Scientist: The target is a DUF1667 domain-containing protein from Adlercreutzia: MTADKTMRTVTCIQCPLGCMVSVGLADDGTVDSVEGAACARGRAFASEEAVRPVRVLTLTIPVQGSLVPLSVKTSKPVPKSCLQQVAGAVNELKVTLPIAAGDVLLANVCETGADIVATRSLG

The starting nanobody, numbered sequentially along its chain: QVQLVESGGGSVQPGESLRLSCQASGRLSDLRSVAWYRQAPGKQRELVARIISSGGEIYGDSAWGRFTISRDNTRNTVYLQMTSLNVEDTAVYYCNGITPATESGGEYENYWGRGTQVTVSS

Predicted complex (target, then binder):
């Protein structure tokens, strides 16, 4: 008899220690366990973060003078509620060659703290 | 650590041109990229153009076809040549520079200048 349990790992940012906190989610999406936090603030932070939906967004965009589109992604996960705004901002960019993998095309996209970065070189 | 100083802003009439300059305190070649952003009253800061150390250029939709970003490593300066200006280009223009992070797990460091005002009015 085993219960399925979603476990997520969150790095606490409430102090310099950066504790790795394991958060267990019940079937209904509520927090039912928190392990590894050194303080009450770390427990609270990890619980909130574990239920916030975030995603890394990967897109392709056209490049002037190239038949091959450029693949890009967010440098870290962004809130799922921001995905349309981020995709819109990316789709408005006009890009010329050369581009190297890791180049930042757009910093702090839509105030998310994430950058849009190239995932391969073209050029 | 890196200082960016914008200049060249001013007041112009619609249809006129203006060239902005951004001078970096360190070697310009040490930056991964340099960009121009702008912010009009009541709006969010938006990308105008970015030039990457490899030579690639990125433009926002409003700048494409009218503005050109360029880099002069000898003068340690990045330029934004703006043409066919209209009232909607009125904003404070900011220079942004990006370096590799020297510590902290590989994130980039962003540096911002204080901005230069561009006003387009008849």
């Amino acid at each position: 008899m085993t219960a399925d349990k979603t476990m997520r790992t969150v790095t606490c940012i409430q102090c310099p220690l950066g504790c790795m906190v394991s958060v267990g989610l019940a079937d209904d999406g509520t927090v039912d366990s928190v392990e590894g936090a050194a303080c009450a603030r770390g427990r609270a932070f990890a619980s909130e973060e574990a239920v916030r939906p975030v995603r890394v967004l990967t897109l392709t965009i056209p490049v002037q003078g190239s038949l091959v589109p450029l693949s890009v992604k967010t440098s870290k996960p962004v809130p799922k509620s921001c995905l349309q705004q981020v995709a819109g901002a990316v789709n408005e960019l006009k890009v010329t060659l050369p581009i190297a993998a890791g180049d930042v095309l757009l910093a702090n996209v839509c105030e998310t703290g994430a950058d849009i970065v190239a995932t391969r070189s073209l050029g | 650590q890196v200082q960016l100083v914008e200049s060249g802003g001013g007041s112009v009439q619609p249809g006129e041109s203006l060239r902005l300059s951004c001078q970096a305190s360190g070697r310009l070649s040490d930056l991964r990229s340099v960009a121009w952003y702008r912010q009009a009253p009541g709006k969010q800061r938006e990308l105008v153009a970015r030039i990457i150390s490899s030579g690639g250029e990125i433009y926002g939709d409003s700048a494409w076809g009218r503005f050109t970003i360029s880099r002069d490593n000898t003068r340690n300066t990045v330029y934004l040549q703006m043409t066919s200006l209209n009232v909607e280009d009125t904003a404070v223009y900011y220079c942004n520079g990006i370096t590799p992070a020297t510590e902290s797990g590989g994130e980039y460091e962003n540096y911002w200048g204080r901005g230069t005002q561009v006003t387009v009015s008849s």

All structures and outcomes here are computed, and none has been confirmed by experiment.

Imagine the binder with R to I at position 50, G to Y at 55 and Y to L at 59. How does its affinity compare?

Colleague: Predicted affinity is far lower, with no reliable pose. In the parent, CDR2's R50 hydrogen-bonds to the backbone of target L105, which isoleucine's side chain cannot do. G55 grazes target L97 and P98, and Y59 pairs backbones with target K94. Any of these substitutions could be responsible.

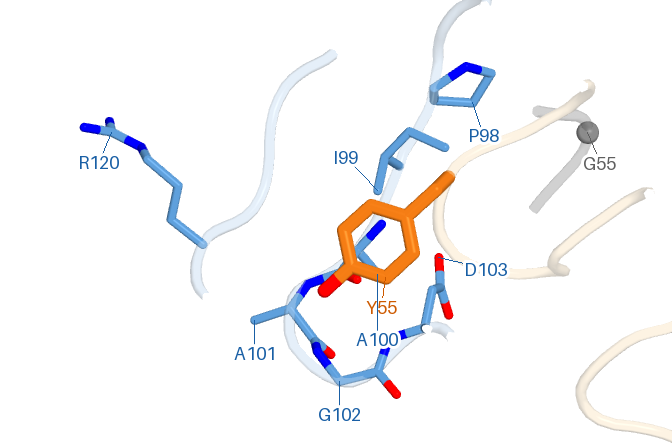
G to Y at 55 on the parent's pose near target P98 and I99, with the old side chain gray, the new orange and the target blue. In every panel, a dashed line is a polar contact in that particular model; only those that persist from model to model count as bonds in the text.

Scientist: Is binding enhanced by R to Y at position 50 with G to M at 55?

Colleague: No, predicted binding is greatly diminished, and no dependable pose emerges. A rigid tyrosine may be unable to copy arginine's reach to target L105, though methionine could also crowd the target's loop at P98.

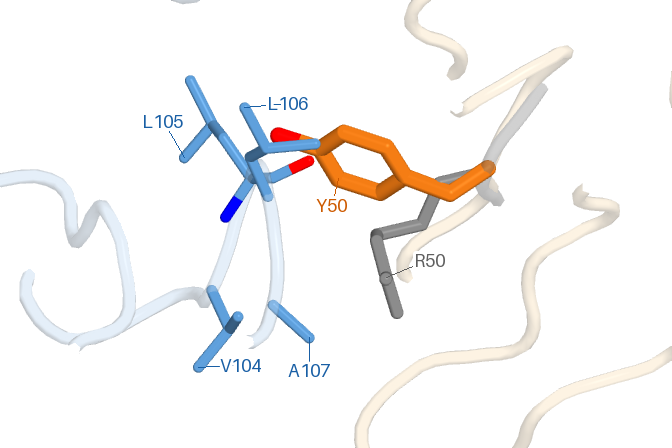
R to Y at 50 on the parent's pose, beside target V104 to A107.

Scientist: I'm curious whether S to G at position 54, G to D at 56 and Y to F at 59 hold the target more firmly.

Colleague: Far less firmly, the prediction says, and the pose is uncertain. The parent's S54 and G56 both hydrogen-bond to the backbone of target P98. Shifting the glycine's position may reshape this CDR2 turn, but the effects cannot be separated.

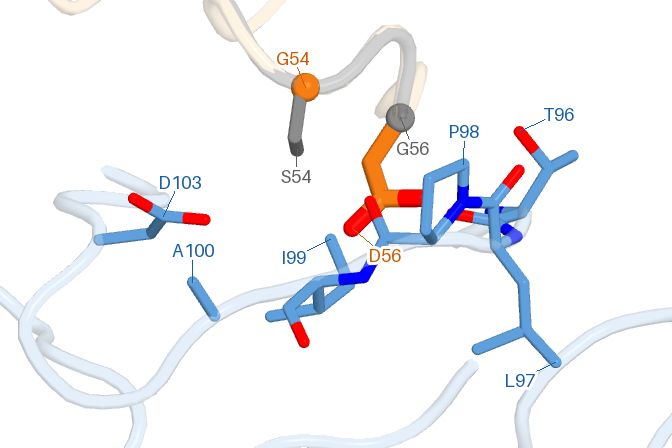
S to G at 54 and G to D at 56 on the parent's pose, near target P98.

Scientist: How does affinity compare with only Y to F at position 108?

Colleague: Predicted affinity is roughly unchanged, so the parent stays. This CDR3 ring still rests on target V104 but loses its hydrogen bond to the backbone of target G102. The hydroxyl appears dispensable.

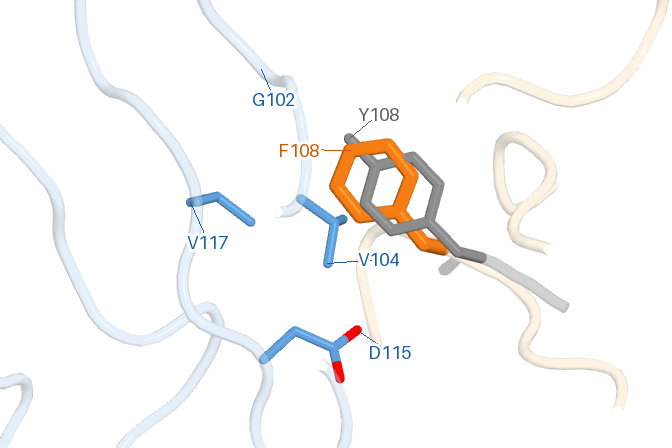
Y to F at 108, with target G102 and V104.

Scientist: Does S to M at position 54 enhance binding?

Colleague: Yes, predicted binding improves, and this variant becomes the parent. Serine's hydrogen bond to target P98 disappears and methionine only brushes that residue, so the contacts don't explain the gain.

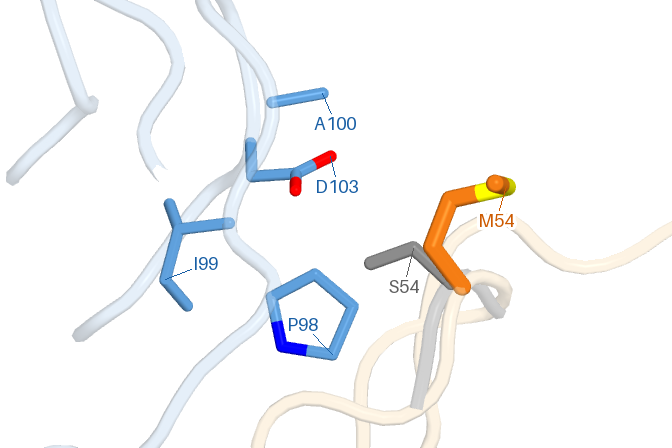
S to M at 54, near target P98 and I99.

Scientist: Is the target held more firmly with G to T at position 56 and E to T at 57?

Colleague: No, far less firmly in the prediction, with no trustworthy pose. The parent's G56 and E57 pair their backbones with target P98 and T96. Threonine branches close to the backbone and may distort that fit, particularly where it replaces glycine.

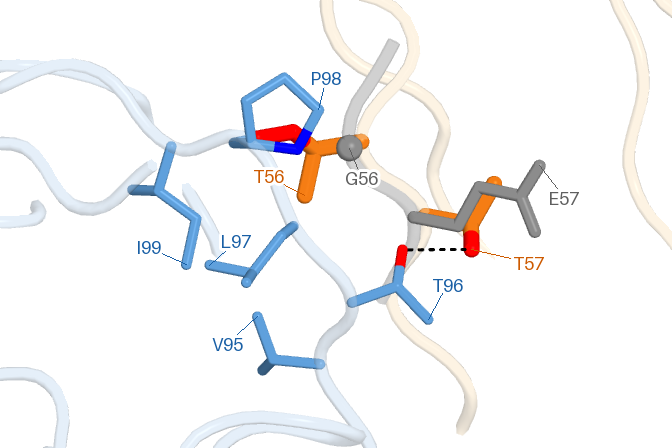
G to T at 56 and E to T at 57, beside target V95 to I99.

Scientist: Picture R to N at position 32 and I to L at 58. What happens to affinity?

Colleague: Predicted affinity drops sharply. CDR1's R32 forms a salt bridge with target D103 and a hydrogen bond to the backbone of target G102, whereas the shorter, neutral asparagine hardly reaches D103. Leucine at 58 keeps target V95 and L105 but loses L93. Binder Y37 and R50 also lose packing on target L106 and V104, respectively. Both charge and shape may matter.

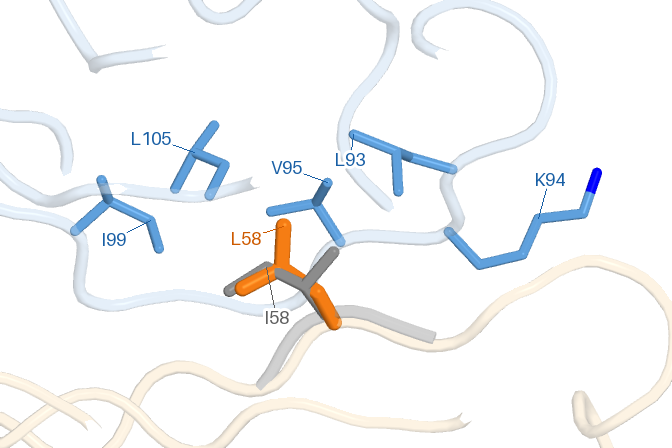
I to L at 58, among target L93, V95 and L105.

Scientist: Is binding enhanced by Y to V at position 59 with Y to Q at 108?

Colleague: Yes, it is predicted to strengthen, making this the parent. Valine suits extended strands and keeps the backbone bond to target K94. Y108, which in the preceding parent lies against target V104, D115 and V117 and hydrogen-bonds to D115, gives way to a glutamine bonded to the backbone of target G102. Binder R32 also gains contacts along target A101 to D103. Neither substitution can be credited alone.

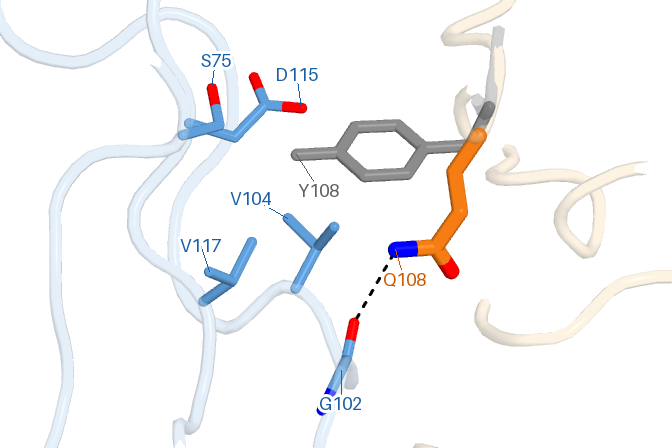
Y to Q at 108, with target G102, V104 and D115.

Scientist: I wonder whether R to E at position 50 with N to G at 96 gives a firmer hold.

Colleague: The predicted hold is much weaker, without a credible pose. R50 now donates hydrogen bonds to the backbone of target V104 and L105. Glutamate's side chain cannot, and it brings negative charge near target D103. CDR3's N96 only skims target A107, although glycine there might loosen the binder itself.

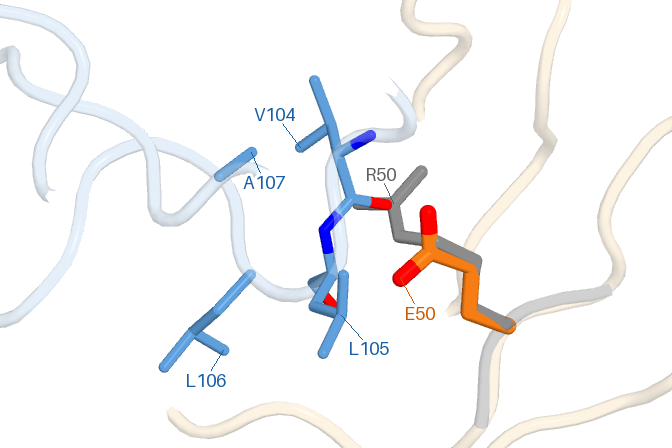
R to E at 50 on the parent's pose, beside target V104 and L105.

Scientist: Suppose the only substitution is I to Y at position 52. How does affinity compare?

Colleague: It is predicted to be far lower, and the pose is unresolved. I52 sits against target D103. The larger ring may not fit in this parent's CDR2, but no contacts are available to confirm that.

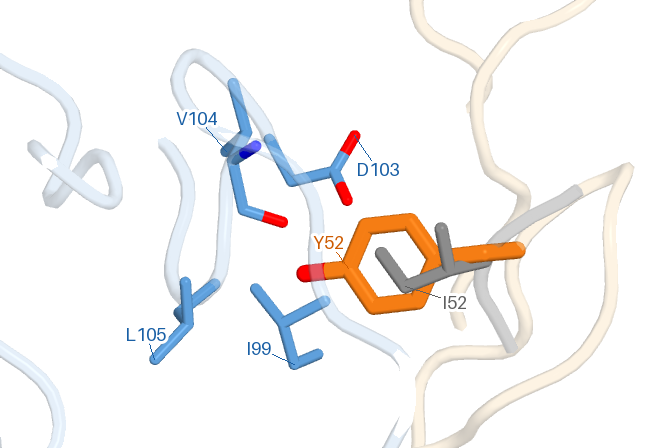
I to Y at 52 on the parent's pose, near target I99 and D103.

Scientist: Do G to F at position 56 and I to W at 98 enhance binding?

Colleague: No, predicted binding falls steeply, with no convincing pose. Both put large rings where smaller residues fit: G56 bonds to target P98, and CDR3's I98 lies against target V104. Crowding at either site is plausible.

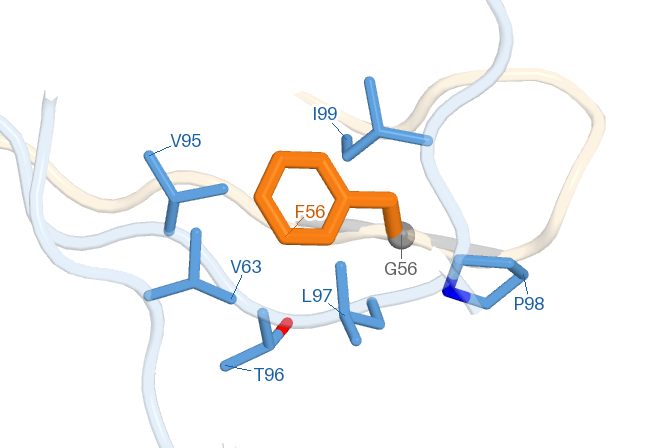
G to F at 56 on the parent's pose, near target T96 to I99.

Scientist: Would S to L at position 33 with R to K at 50 grip the target more firmly?

Colleague: No, the modelled grip is far weaker, and the binder docks differently. K50 leaves target V104 and L105 for P98 to A100, bonding to the backbone of I99. L33 meets target P98, whereas serine just grazes V104. Positive charge alone may not replace arginine's broad hydrogen-bonding group, though leucine could also drive the move.

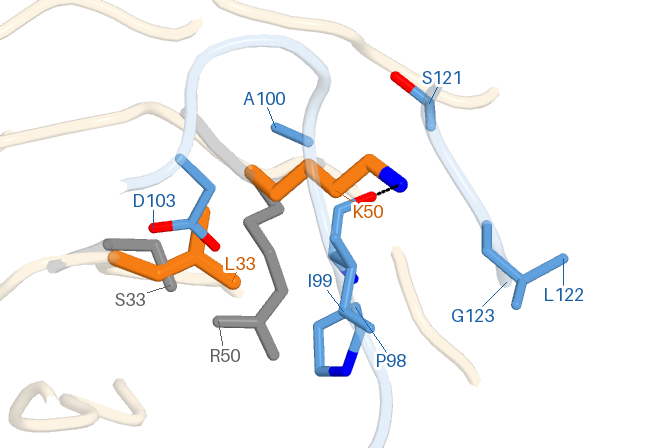
R to K at 50 and S to L at 33 near target P98 to A100, with the parent laid onto the variant's pose.

Scientist: Imagine S to R at position 33 and R to F at 50. Where does affinity land?

Colleague: Far lower, by prediction, with no settled pose. Phenylalanine cannot supply R50's hydrogen bonds to target V104 and L105, and an arginine in CDR1 apparently doesn't compensate. It may add crowding of its own.

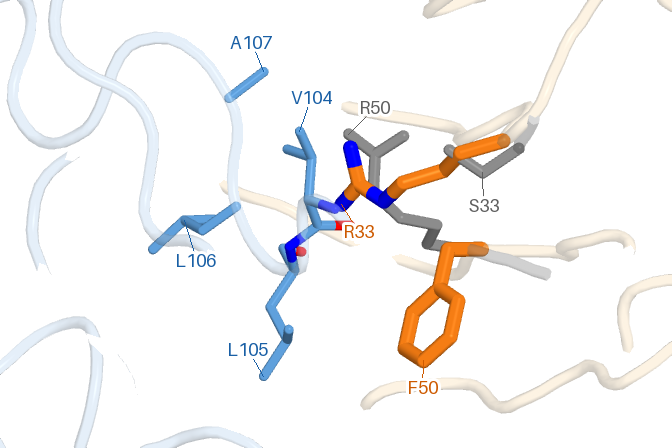
R to F at 50 and S to R at 33 on the parent's pose, near target V104 to A107.

Scientist: Is binding enhanced by G to F at position 56 with V to Y at 59?

Colleague: No, it is predicted to be much diminished, and the pose is unreliable. Tyrosine at 59 pairs with target K94 in earlier parents, so suspicion falls mainly on replacing the glycine beside target P98.

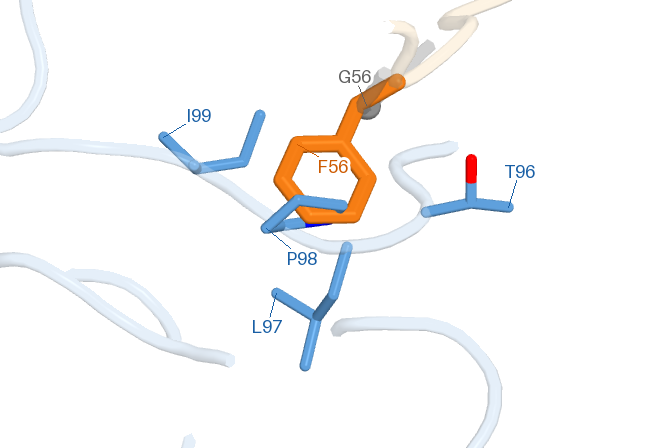
G to F at 56 on the parent's pose, beside target L97 and P98.

Scientist: I'm curious about I to Y at position 52, M to S at 54 and N to K at 110. Is the hold firmer?

Colleague: Yes, it is predicted to be firmer, and all three carry forward. Y52 keeps contact with target D103, adds packing on I99 and hydrogen-bonds to the backbone of V104. In CDR3, K110 turns asparagine's hydrogen bond with target D115 into a salt bridge and touches target A107. S54, like methionine, only brushes target P98, while binder R32 gives up its added contacts along target A101 to D103. Since Y52 alone fares badly, its value seems to depend on its partners: serine may make room, or lysine may steady the pose.

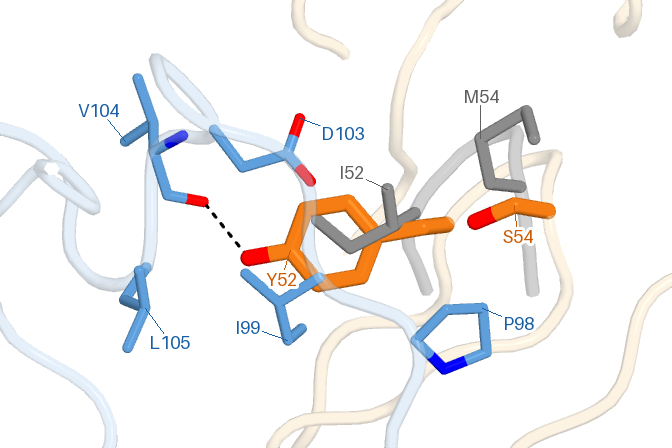
I to Y at 52 and M to S at 54, with target I99, D103 and V104.

Scientist: How does affinity compare with Y to N at position 52, I to D at 58 and V to L at 59?

Colleague: Predicted affinity is far lower, and the binder shifts pose. N52 hydrogen-bonds to target A101 and D103, but D58 and L59 make no lasting contact, losing the packing on target L93, V95 and L105 and the backbone bond to K94. A charge facing that hydrophobic patch is a likely contributor.

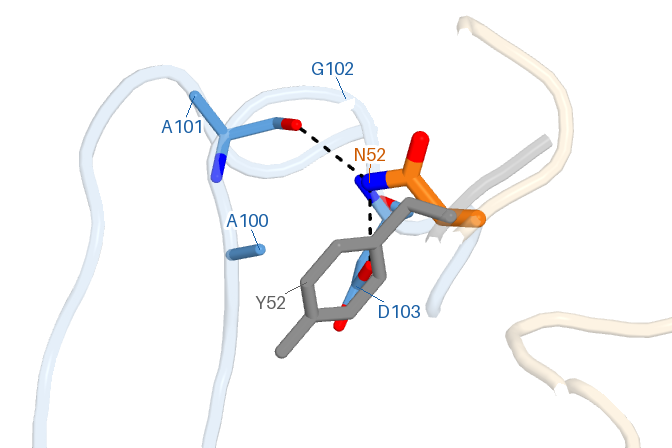
Y to N at 52 near target A101 and D103, with the parent laid onto the variant's pose.

Scientist: Which design is best overall?

Colleague: The one carrying Y52, V59, Q108 and K110, with serine restored at 54. It has a confidently modelled interface and far stronger predicted binding than the start: QVQLVESGGGSVQPGESLRLSCQASGRLSDLRSVAWYRQAPGKQRELVARIYSSGGEIVGDSAWGRFTISRDNTRNTVYLQMTSLNVEDTAVYYCNGITPATESGGEQEKYWGRGTQVTVSS

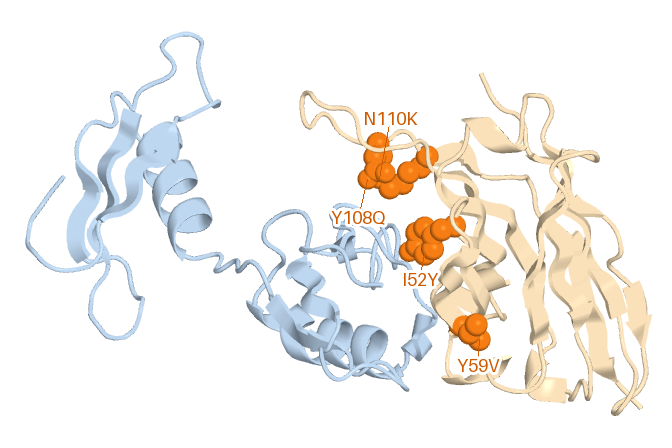
The final complex, target pale blue and binder pale orange, with side chains that differ from the start as orange spheres.

Scientist: What does this target want from a binder?

Colleague: The predictions favor a CDR2 that pairs backbones with the target's strand, binder E57 with T96 and V59 with K94, while a branched hydrophobic I58 covers target L93, V95 and L105. They favor arginine at 50 to bond with the backbone of target V104 and L105, and positive side chains at 32 and 110 opposite target D103 and D115. Binder I98 and framework L47 supply hydrophobic cover for target V104 and L106, and framework Y37 hydrogen-bonds to target A107.

Position 108 tolerates several side chains, and tyrosine at 52 is favored only alongside S54 and K110. The predictions argue against replacing R50, G56 or I58, although each is changed only together with other residues.